# Redesigning a nanobody against a phage head-tail connector protein

The target is a phage gp6-like head-tail connector protein from Comamonadaceae.

Target sequence: MTIISIEEARHHLRVEPDYPAEQVLPYLEGAESLAQRYLNRRVFATQAELDVARQSMVASLQTAAEARDDALEAARQVADCVAREMLTKQAHAIYADAVAEQRRVARGMVIEPHVRNGILLILGHLDENRETVARGISVADLPMGAIYFLRPSRVDWGI

Starting nanobody, numbered sequentially along the chain: QVQLVESGGGLVRPGGSLRLSCAASGSTFGILSMGWYRQAPGKQRELVARISSSGSTYYADSVKGRFTISRDNAKNAVYLQMNSLKPEDTAVYYCNALKIGDTLREYWGQGTQVTVSS

Co-folded model of the target and the binder:
């Protein structure tokens, strides 16, 4: 389930209520994810969802650590030293990504109108630029109007 | 990067069932959602079903109640249980994943053929 409903997304794009979900849903999910990466925070539709996610952080980190340790042990069994090194680096990188995600959960917020507007502006941008999603879009490519709405809620790392 | 491999397609009679599988391999952290699309000859590709990492699901109206999408996060796999199949379900079925890493990017599988005919 998305933070913003597909119906609200269709209204923002000014399309019919029965407009094909395949034309909206991936871009809505992408817009929400890009906004969360820009904010450096997870966004939740409700306080209850935020609370549950925070309560689950320790278990999530334990699961990720176990997966890392299993991957490291499997890597030790690989005879080729180049392949072993690459698998070891992959295990650590995946764990680091899991930690970064949980830090975004710790800094999480419940959606507010300005964040909603920012997400919807990103959605419009992705809809107009569908071919670039196949090649990849970063937070550096976000439209300035979306940044205007999101920036007040952005959280920097060590400051 | 992510590689998606579909399996489980085939020929089945109307009213029959099939289970499609899609496994993701490679750099799989940050997969936000996975889903199934289909494309019949001469038609546009359409969304069949999609599932988020938290288990939230979406279904096209044409398949609601007949198809069930499920996800195994530990295996990075998604499944489509297709029951009460109709000739209209005949298509190539594609697995799709949306991943956020350094960039937001879609990944597609090669497709698996599903044919429903007498």
């Amino acid at each position: 389930m998305t933070i913003i409903s597909i119906e609200e997304a269709r209204h923002h794009l000014r399309v019919e209520p029965d407009y094909p979900a395949e034309q909206v849903l991936p871009y809505l999910e992408g817009a929400e994810s890009l906004a969360q990466r820009y904010l450096n925070r997870r966004v939740f539709a409700t306080q209850a969802e935020l609370d549950v996610a925070r309560q689950s952080m320790v278990a999530s980190l334990q699961t990720a650590a176990e997966a890392r340790d299993d991957a490291l042990e499997a890597a030790r069994q690989v005879a080729d030293c180049v392949a072993r090194e690459m698998l070891t680096k992959q295990a650590h990188a995946i764990y680091a990504d899991a930690v970064a995600e949980q830090r975004r959960v710790a800094r999480g917020m419940v959606i507010e109108p300005h964040v909603r507007n920012g997400i919807l502006l990103i959605l419009g941008h992705l809809d107009e630029n569908r071919e670039t999603v196949a090649r990849g879009i970063s937070v550096a490519d976000l439209p300035m109007g979306a940044i205007y709405f999101l920036r007040p809620s952005r959280v920097d790392w060590g400051i | 990067q992510v590689q998606l491999v579909e399996s489980g397609g085939g020929l089945v009679r109307p009213g029959g069932s099939l289970r499609l599988s899609c496994a993701a391999s490679g750099s799989t952290f940050g997969i936000l959602s996975m889903g199934w699309y289909r494309q019949a000859p001469g038609k546009q590709r359409e969304l069949v079903a999609r599932i988020s990492s938290s288990g939230s699901t979406y279904y096209a109206d044409s398949v609601k109640g007949r198809f069930t999408i499920s996800r195994d996060n530990a295996k990075n796999a998604v499944y489509l249980q297709m029951n009460s199949l109709k000739p209209e379900d005949t298509a190539v079925y594609y697995c799709n994943a949306l991943k956020i890493g350094d960039t937001l990017r879609e990944y597609w599988g090669q497709g698996t053929q599903v044919t429903v005919s007498s």

All structures and outcomes described here come from computational prediction, not from measurement.

1. The first change is G26Y in the binder's CDR1, where the glycine only grazes target Q90. The ranking is essentially unchanged, so the starting sequence remains the working design. Tyrosine also just brushes Q90, and its ring apparently finds nothing useful to rest on.

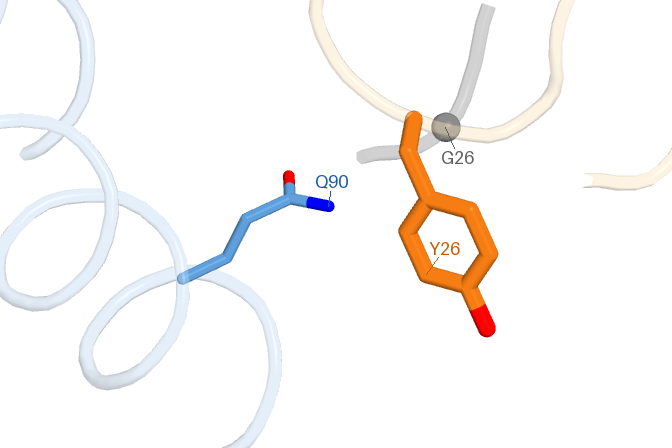
G26Y beside target Q90, with the old side chain in gray, the new one in orange and target residues in blue. Dashes in these pictures mark polar contacts in a single prediction; a bond that most other predictions lack is treated as absent in the text.

2. S33T adds a methyl group to a CDR1 serine that hydrogen bonds to target E29. The variant ranks worse and has no reliable pose. Threonine keeps the hydroxyl, so the difficulty may be fitting a branched side chain while aiming that hydroxyl at the carboxylate.

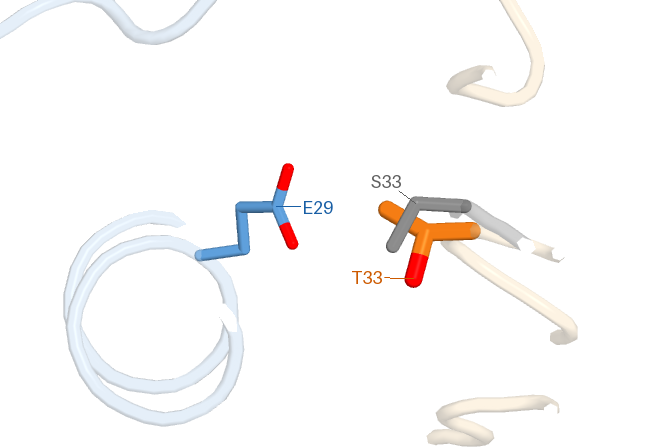
S33T with target E29.

3. In CDR3, D102Y replaces an aspartate that makes only glancing contact with target S138. This ranks far worse, and the binder cannot be placed with confidence. So slight a contact does not explain the loss, though the aspartate may help shape the loop.

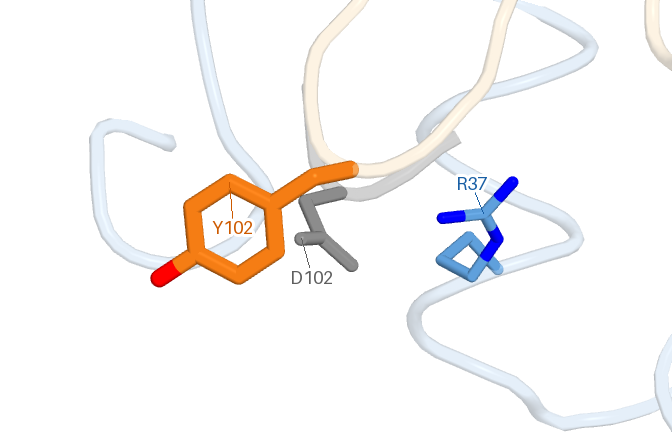
D102Y near target R37.

4. L104Y alters a CDR3 leucine that lies against target G30 and L34 and forms a main-chain hydrogen bond with I137. It ranks far worse, with no dependable pose. The glycine probably leaves a hollow on the target helix that suits leucine better than a long ring with a polar tip.

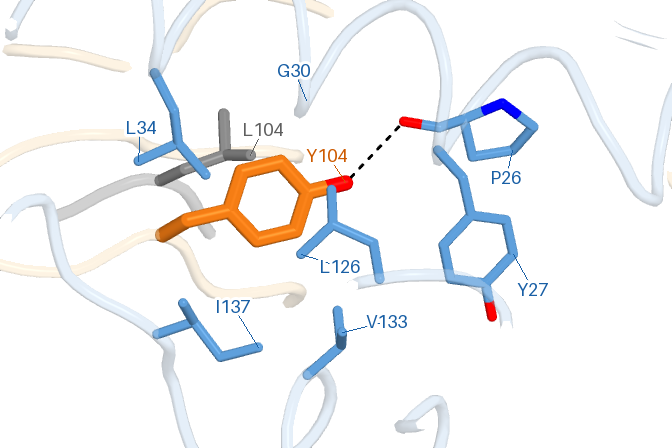
L104Y among target residues including G30, L34, V133 and I137.

5. F29R, L32Y, R50V and R105M come together. Binder F29 rests on target D97, A98 and E101, while binder L32 skims E29 and S33. Binder R50 forms a salt bridge with E29, and R105 lies on G136 and hydrogen bonds to the A134 backbone. The combination ranks far worse and leaves the pose uncertain. Losing the salt bridge could contribute, but no change can be singled out.

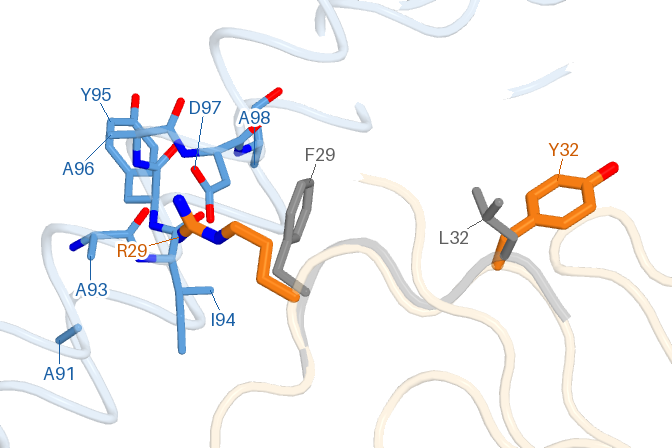
L32Y and F29R laid onto the earlier design's pose, near target residues including I94, D97 and A98.

6. This trial combines F29S, Y58D, L104I and R105Q. Binder Y58, in CDR2, covers target A21 and L25, and the other three make the contacts already described. The result ranks far worse, without a trustworthy pose. Exchanging two aromatic rings for small polar groups plausibly costs packing, although the CDR3 changes may matter as much.

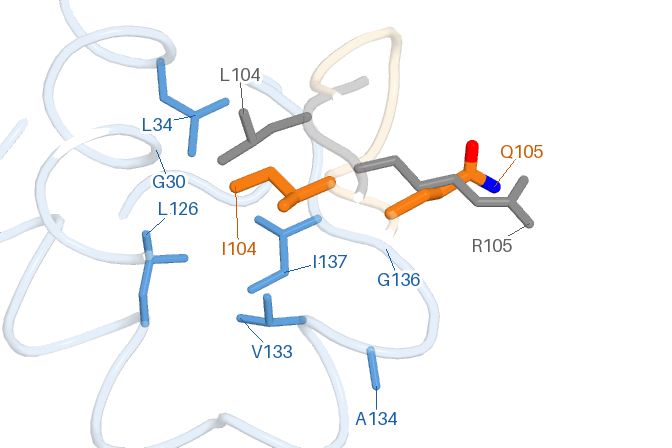
L104I and R105Q with target residues including G30, L34, A134 and G136.

7. S56I replaces a CDR2 serine that touches target M1 and hydrogen bonds to its backbone. The variant ranks about level with the working design and is not kept. Isoleucine still contacts M1 but cannot make the side-chain hydrogen bond, so nonpolar contact may roughly repay the loss.

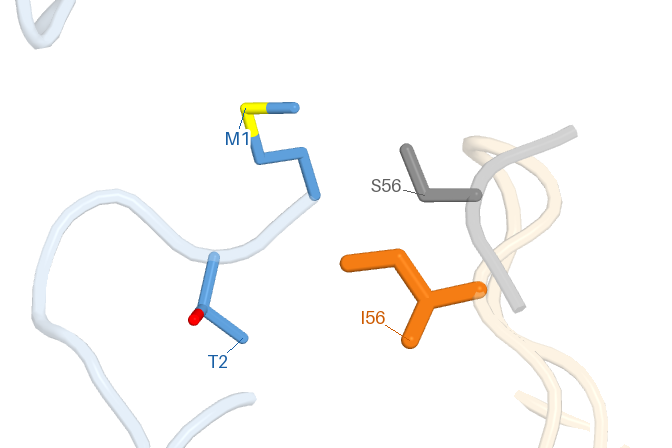
S56I beside target M1 and T2.

8. F29I puts an aliphatic side chain in place of the CDR1 ring lying across target D97, A98 and E101. The ranking hardly moves, and phenylalanine stays. Isoleucine sits against I94 and D97, suggesting that this helix face accepts more than one hydrophobic shape.

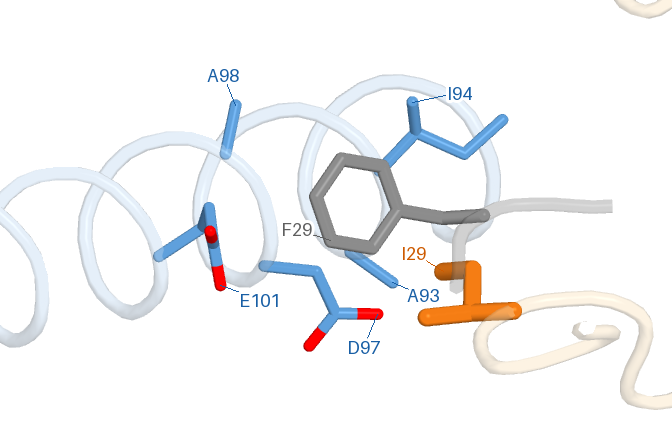
F29I with target A93, I94, D97, A98 and E101.

9. Next come F29T, R50H, G101Y and R105H. Binder G101 hydrogen bonds through its backbone to target R37, while the others contact the D97 patch, E29 and the A134 to G136 stretch, respectively. Together they rank far worse, and no clear pose emerges. Histidine is shorter than arginine and mostly neutral, so it may be a poor substitute, but the four effects cannot be separated.

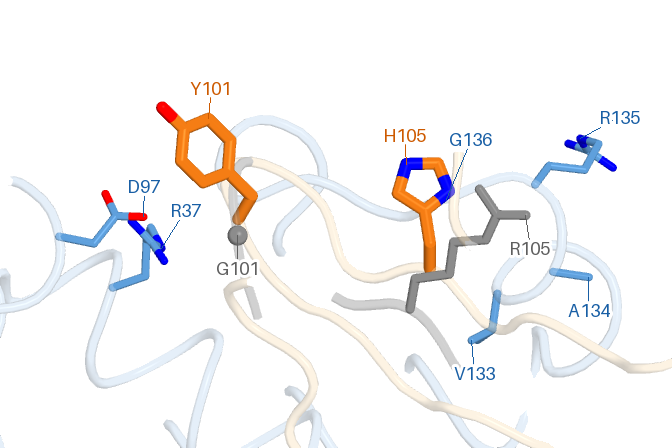
R105H and G101Y with target R37, D97 and V133 to G136.

10. L104F returns to the binder leucine over target G30 and L34. It ranks worse, and its placement is unreliable. The penalty is smaller than with tyrosine, which suggests that the ring itself fits poorly and the hydroxyl adds a further cost.

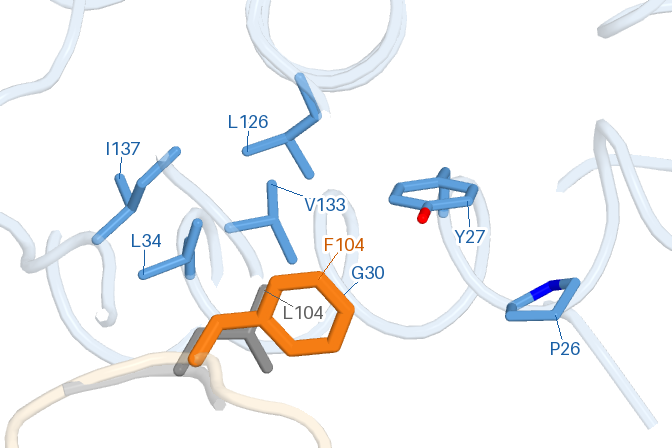
L104F among target residues including G30, L34, L126 and I137.

11. S56Y revisits the serine that touches and hydrogen bonds to target M1. This variant ranks better and becomes the working design. Tyrosine lies against M1 without the hydrogen bond, and elsewhere binder E106 gains a main-chain hydrogen bond with target V133. Since isoleucine brings no gain here, a broad aromatic face may suit the methionine particularly well, though the distant bond could also contribute.

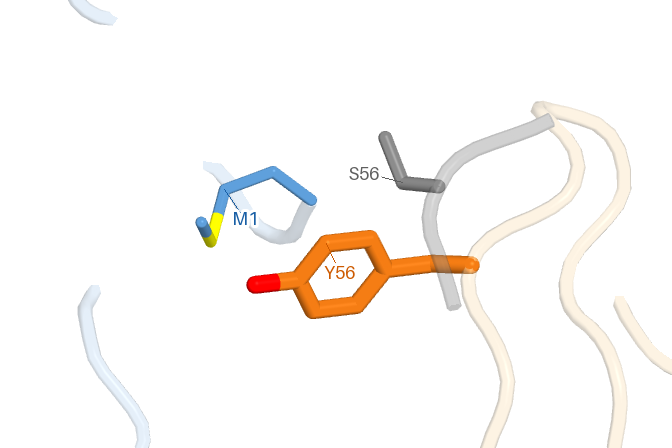
S56Y beside target M1.

12. F29K places a positive charge where the binder's phenyl ring meets target D97, A98 and E101. It ranks far worse. Lysine does form a salt bridge with D97, but contact with A98 and E101 disappears, as does the backbone hydrogen bond from binder I100 to target R37. Given that isoleucine is tolerated, hydrophobic bulk seems more valuable here than charge pairing, despite the acidic neighbors.

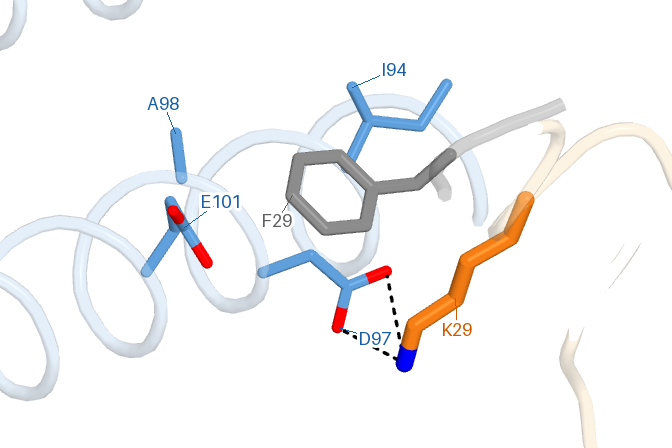
F29K with target I94, D97, A98 and E101.

13. S27N, S54D, G101S and E106M are made together. Binder S27 has no steady partner, S54 hydrogen bonds to the target M1 backbone, and G101 and E106 use their own backbones to bond with target R37 and V133, respectively. The set ranks better, and all four changes enter the working design. D54, S101 and M106 preserve those bonds, while N27 adds hydrogen bonds to target D97 and, through its backbone, Q90. M106 also settles against target P26, Y27 and V133, a largely nonpolar patch that should suit methionine better than glutamate. That is an attractive explanation, but no variant isolates it. The bond from binder I100 to R37 is lost here too, so it appears dispensable.

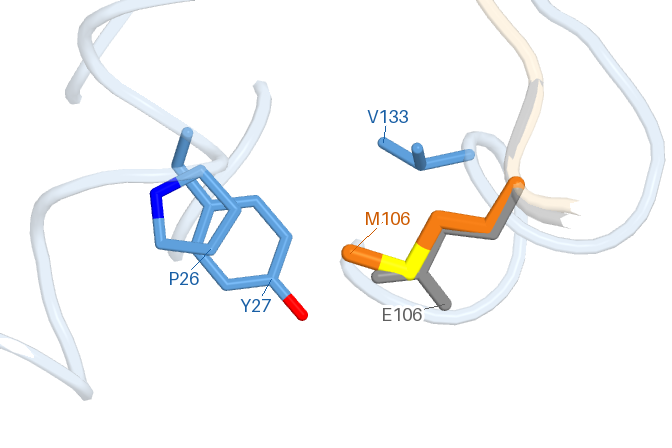
E106M with target P26, Y27 and V133.

14. L98R changes a CDR3 leucine resting on target P26. The design ranks far worse and has no well-defined pose. Although target E29 is nearby, a long charged side chain probably cannot be accommodated where leucine meets the proline ring.

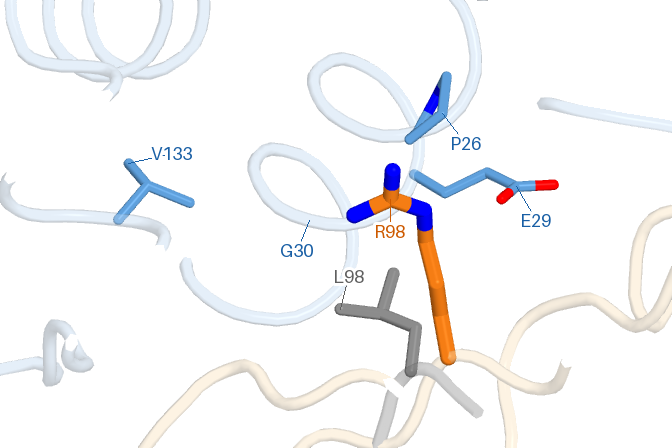
L98R with target P26, E29, G30 and V133.

15. L32I moves the branch point of a CDR1 side chain that now lies against target E29 and S33. It ranks better and is carried forward. Isoleucine keeps the same partners, but binder R50 shifts from target P26 to L25 and regains the E29 salt bridge seen at the start, while binder L98 regains contact with E29. The benefit may therefore be indirect, through better seating of neighboring residues on the helix.

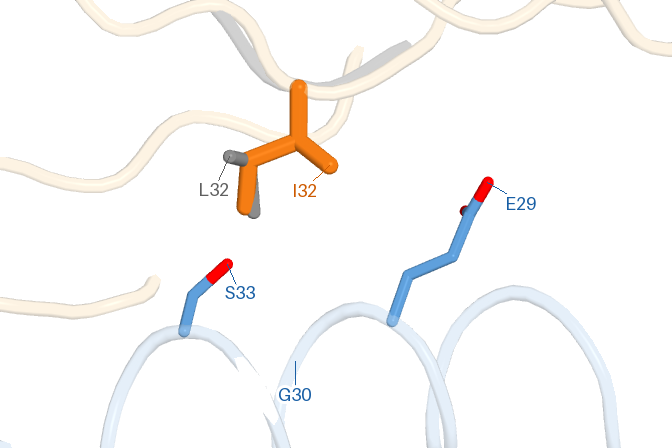
L32I with target E29, G30 and S33.

16. G26T, R50K, T103Q and R105V are combined. Binder G26 grazes target Q90, R50 contacts L25 and pairs with E29, T103 lies along G136 to S138, and R105 bonds to the A134 backbone while covering R135 and G136. The variant ranks far worse. Lysine preserves the contacts of R50, and binder I100 gains contact with target L34. However, T26 has no stable partner, Q103 loses S138, and V105 gives up the hydrogen bond and only skims the target. A looser hold on the A134 to S138 stretch is the likeliest cause, though none of these changes is tested alone.

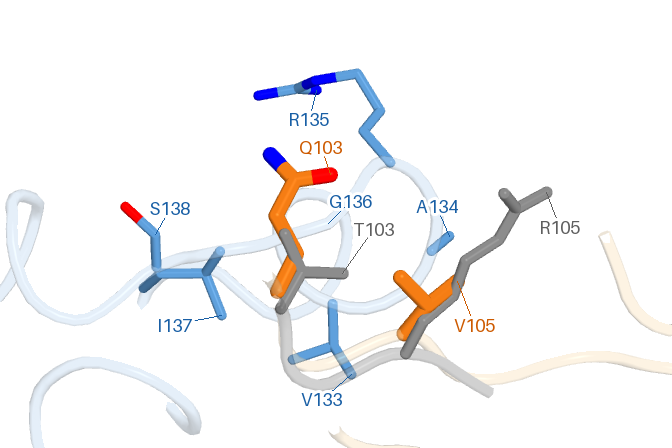
T103Q and R105V along target V133 to S138.

17. L104I alters the binder leucine now surrounded by target G30, L34, V133 and I137, with its main chain bonded to I137. It ranks far worse, gives no reliable pose and is dropped. Size and hydrophobicity are nearly unchanged, so together with the aromatic variants this points to a need for leucine's particular shape.

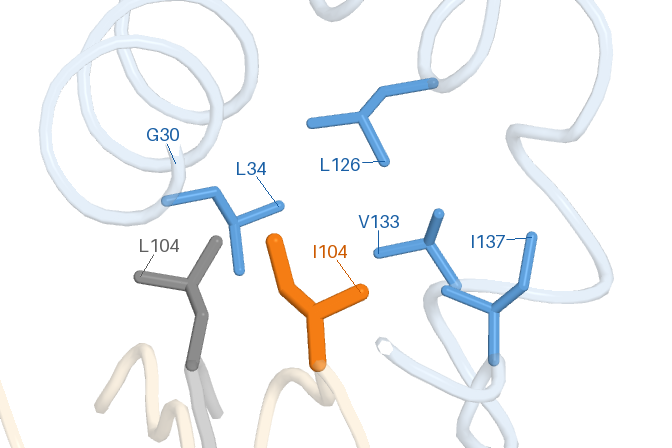
L104I with target G30, L34, L126, V133 and I137.

The best design overall is the working design from trial 15. It carries S27N, L32I, S54D, S56Y, G101S and E106M, ranks far better than the start, and has a confidently predicted interface.

Final sequence: QVQLVESGGGLVRPGGSLRLSCAASGNTFGIISMGWYRQAPGKQRELVARISSDGYTYYADSVKGRFTISRDNAKNAVYLQMNSLKPEDTAVYYCNALKISDTLRMYWGQGTQVTVSS

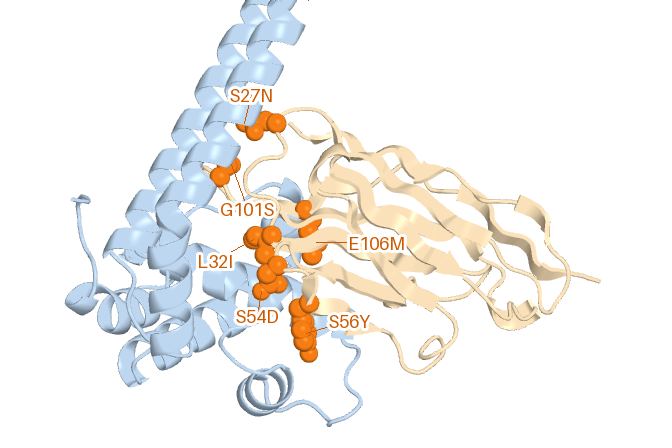
The final complex, with the target in pale blue, the binder in pale orange and side chains that differ from the start as orange spheres.

The predictions favor a binder that fits nonpolar side chains closely against the target's helical surface from A21 to R37 while running CDR3 along V133 to S138. Binder L104 links these surfaces, and every replacement tried ranks worse. Around it, the favored design has aliphatic L98 and I100, isoleucine at 32 and methionine at 106, the last supported only as part of a group. Main-chain hydrogen bonds from binder 101, 104 and 106 hold CDR3 to the target, with T103 and the long, hydrogen-bonding R105 alongside. Target E29 is best met by a small hydroxyl at binder 33 and a positive charge at 50. Farther out, the predictions favor tyrosine at 56 against target M1 and hydrophobic bulk at 29, with binder Y58 retained over A21 and L25.

The changes to avoid in the binder are rings or beta branching at 104, threonine at 33, positive charge at 29 or 98 merely because a target acid is near, and tyrosine at 102, however little that position seems to touch. Replacing R105 also warrants caution, since every combination that does so ranks far worse.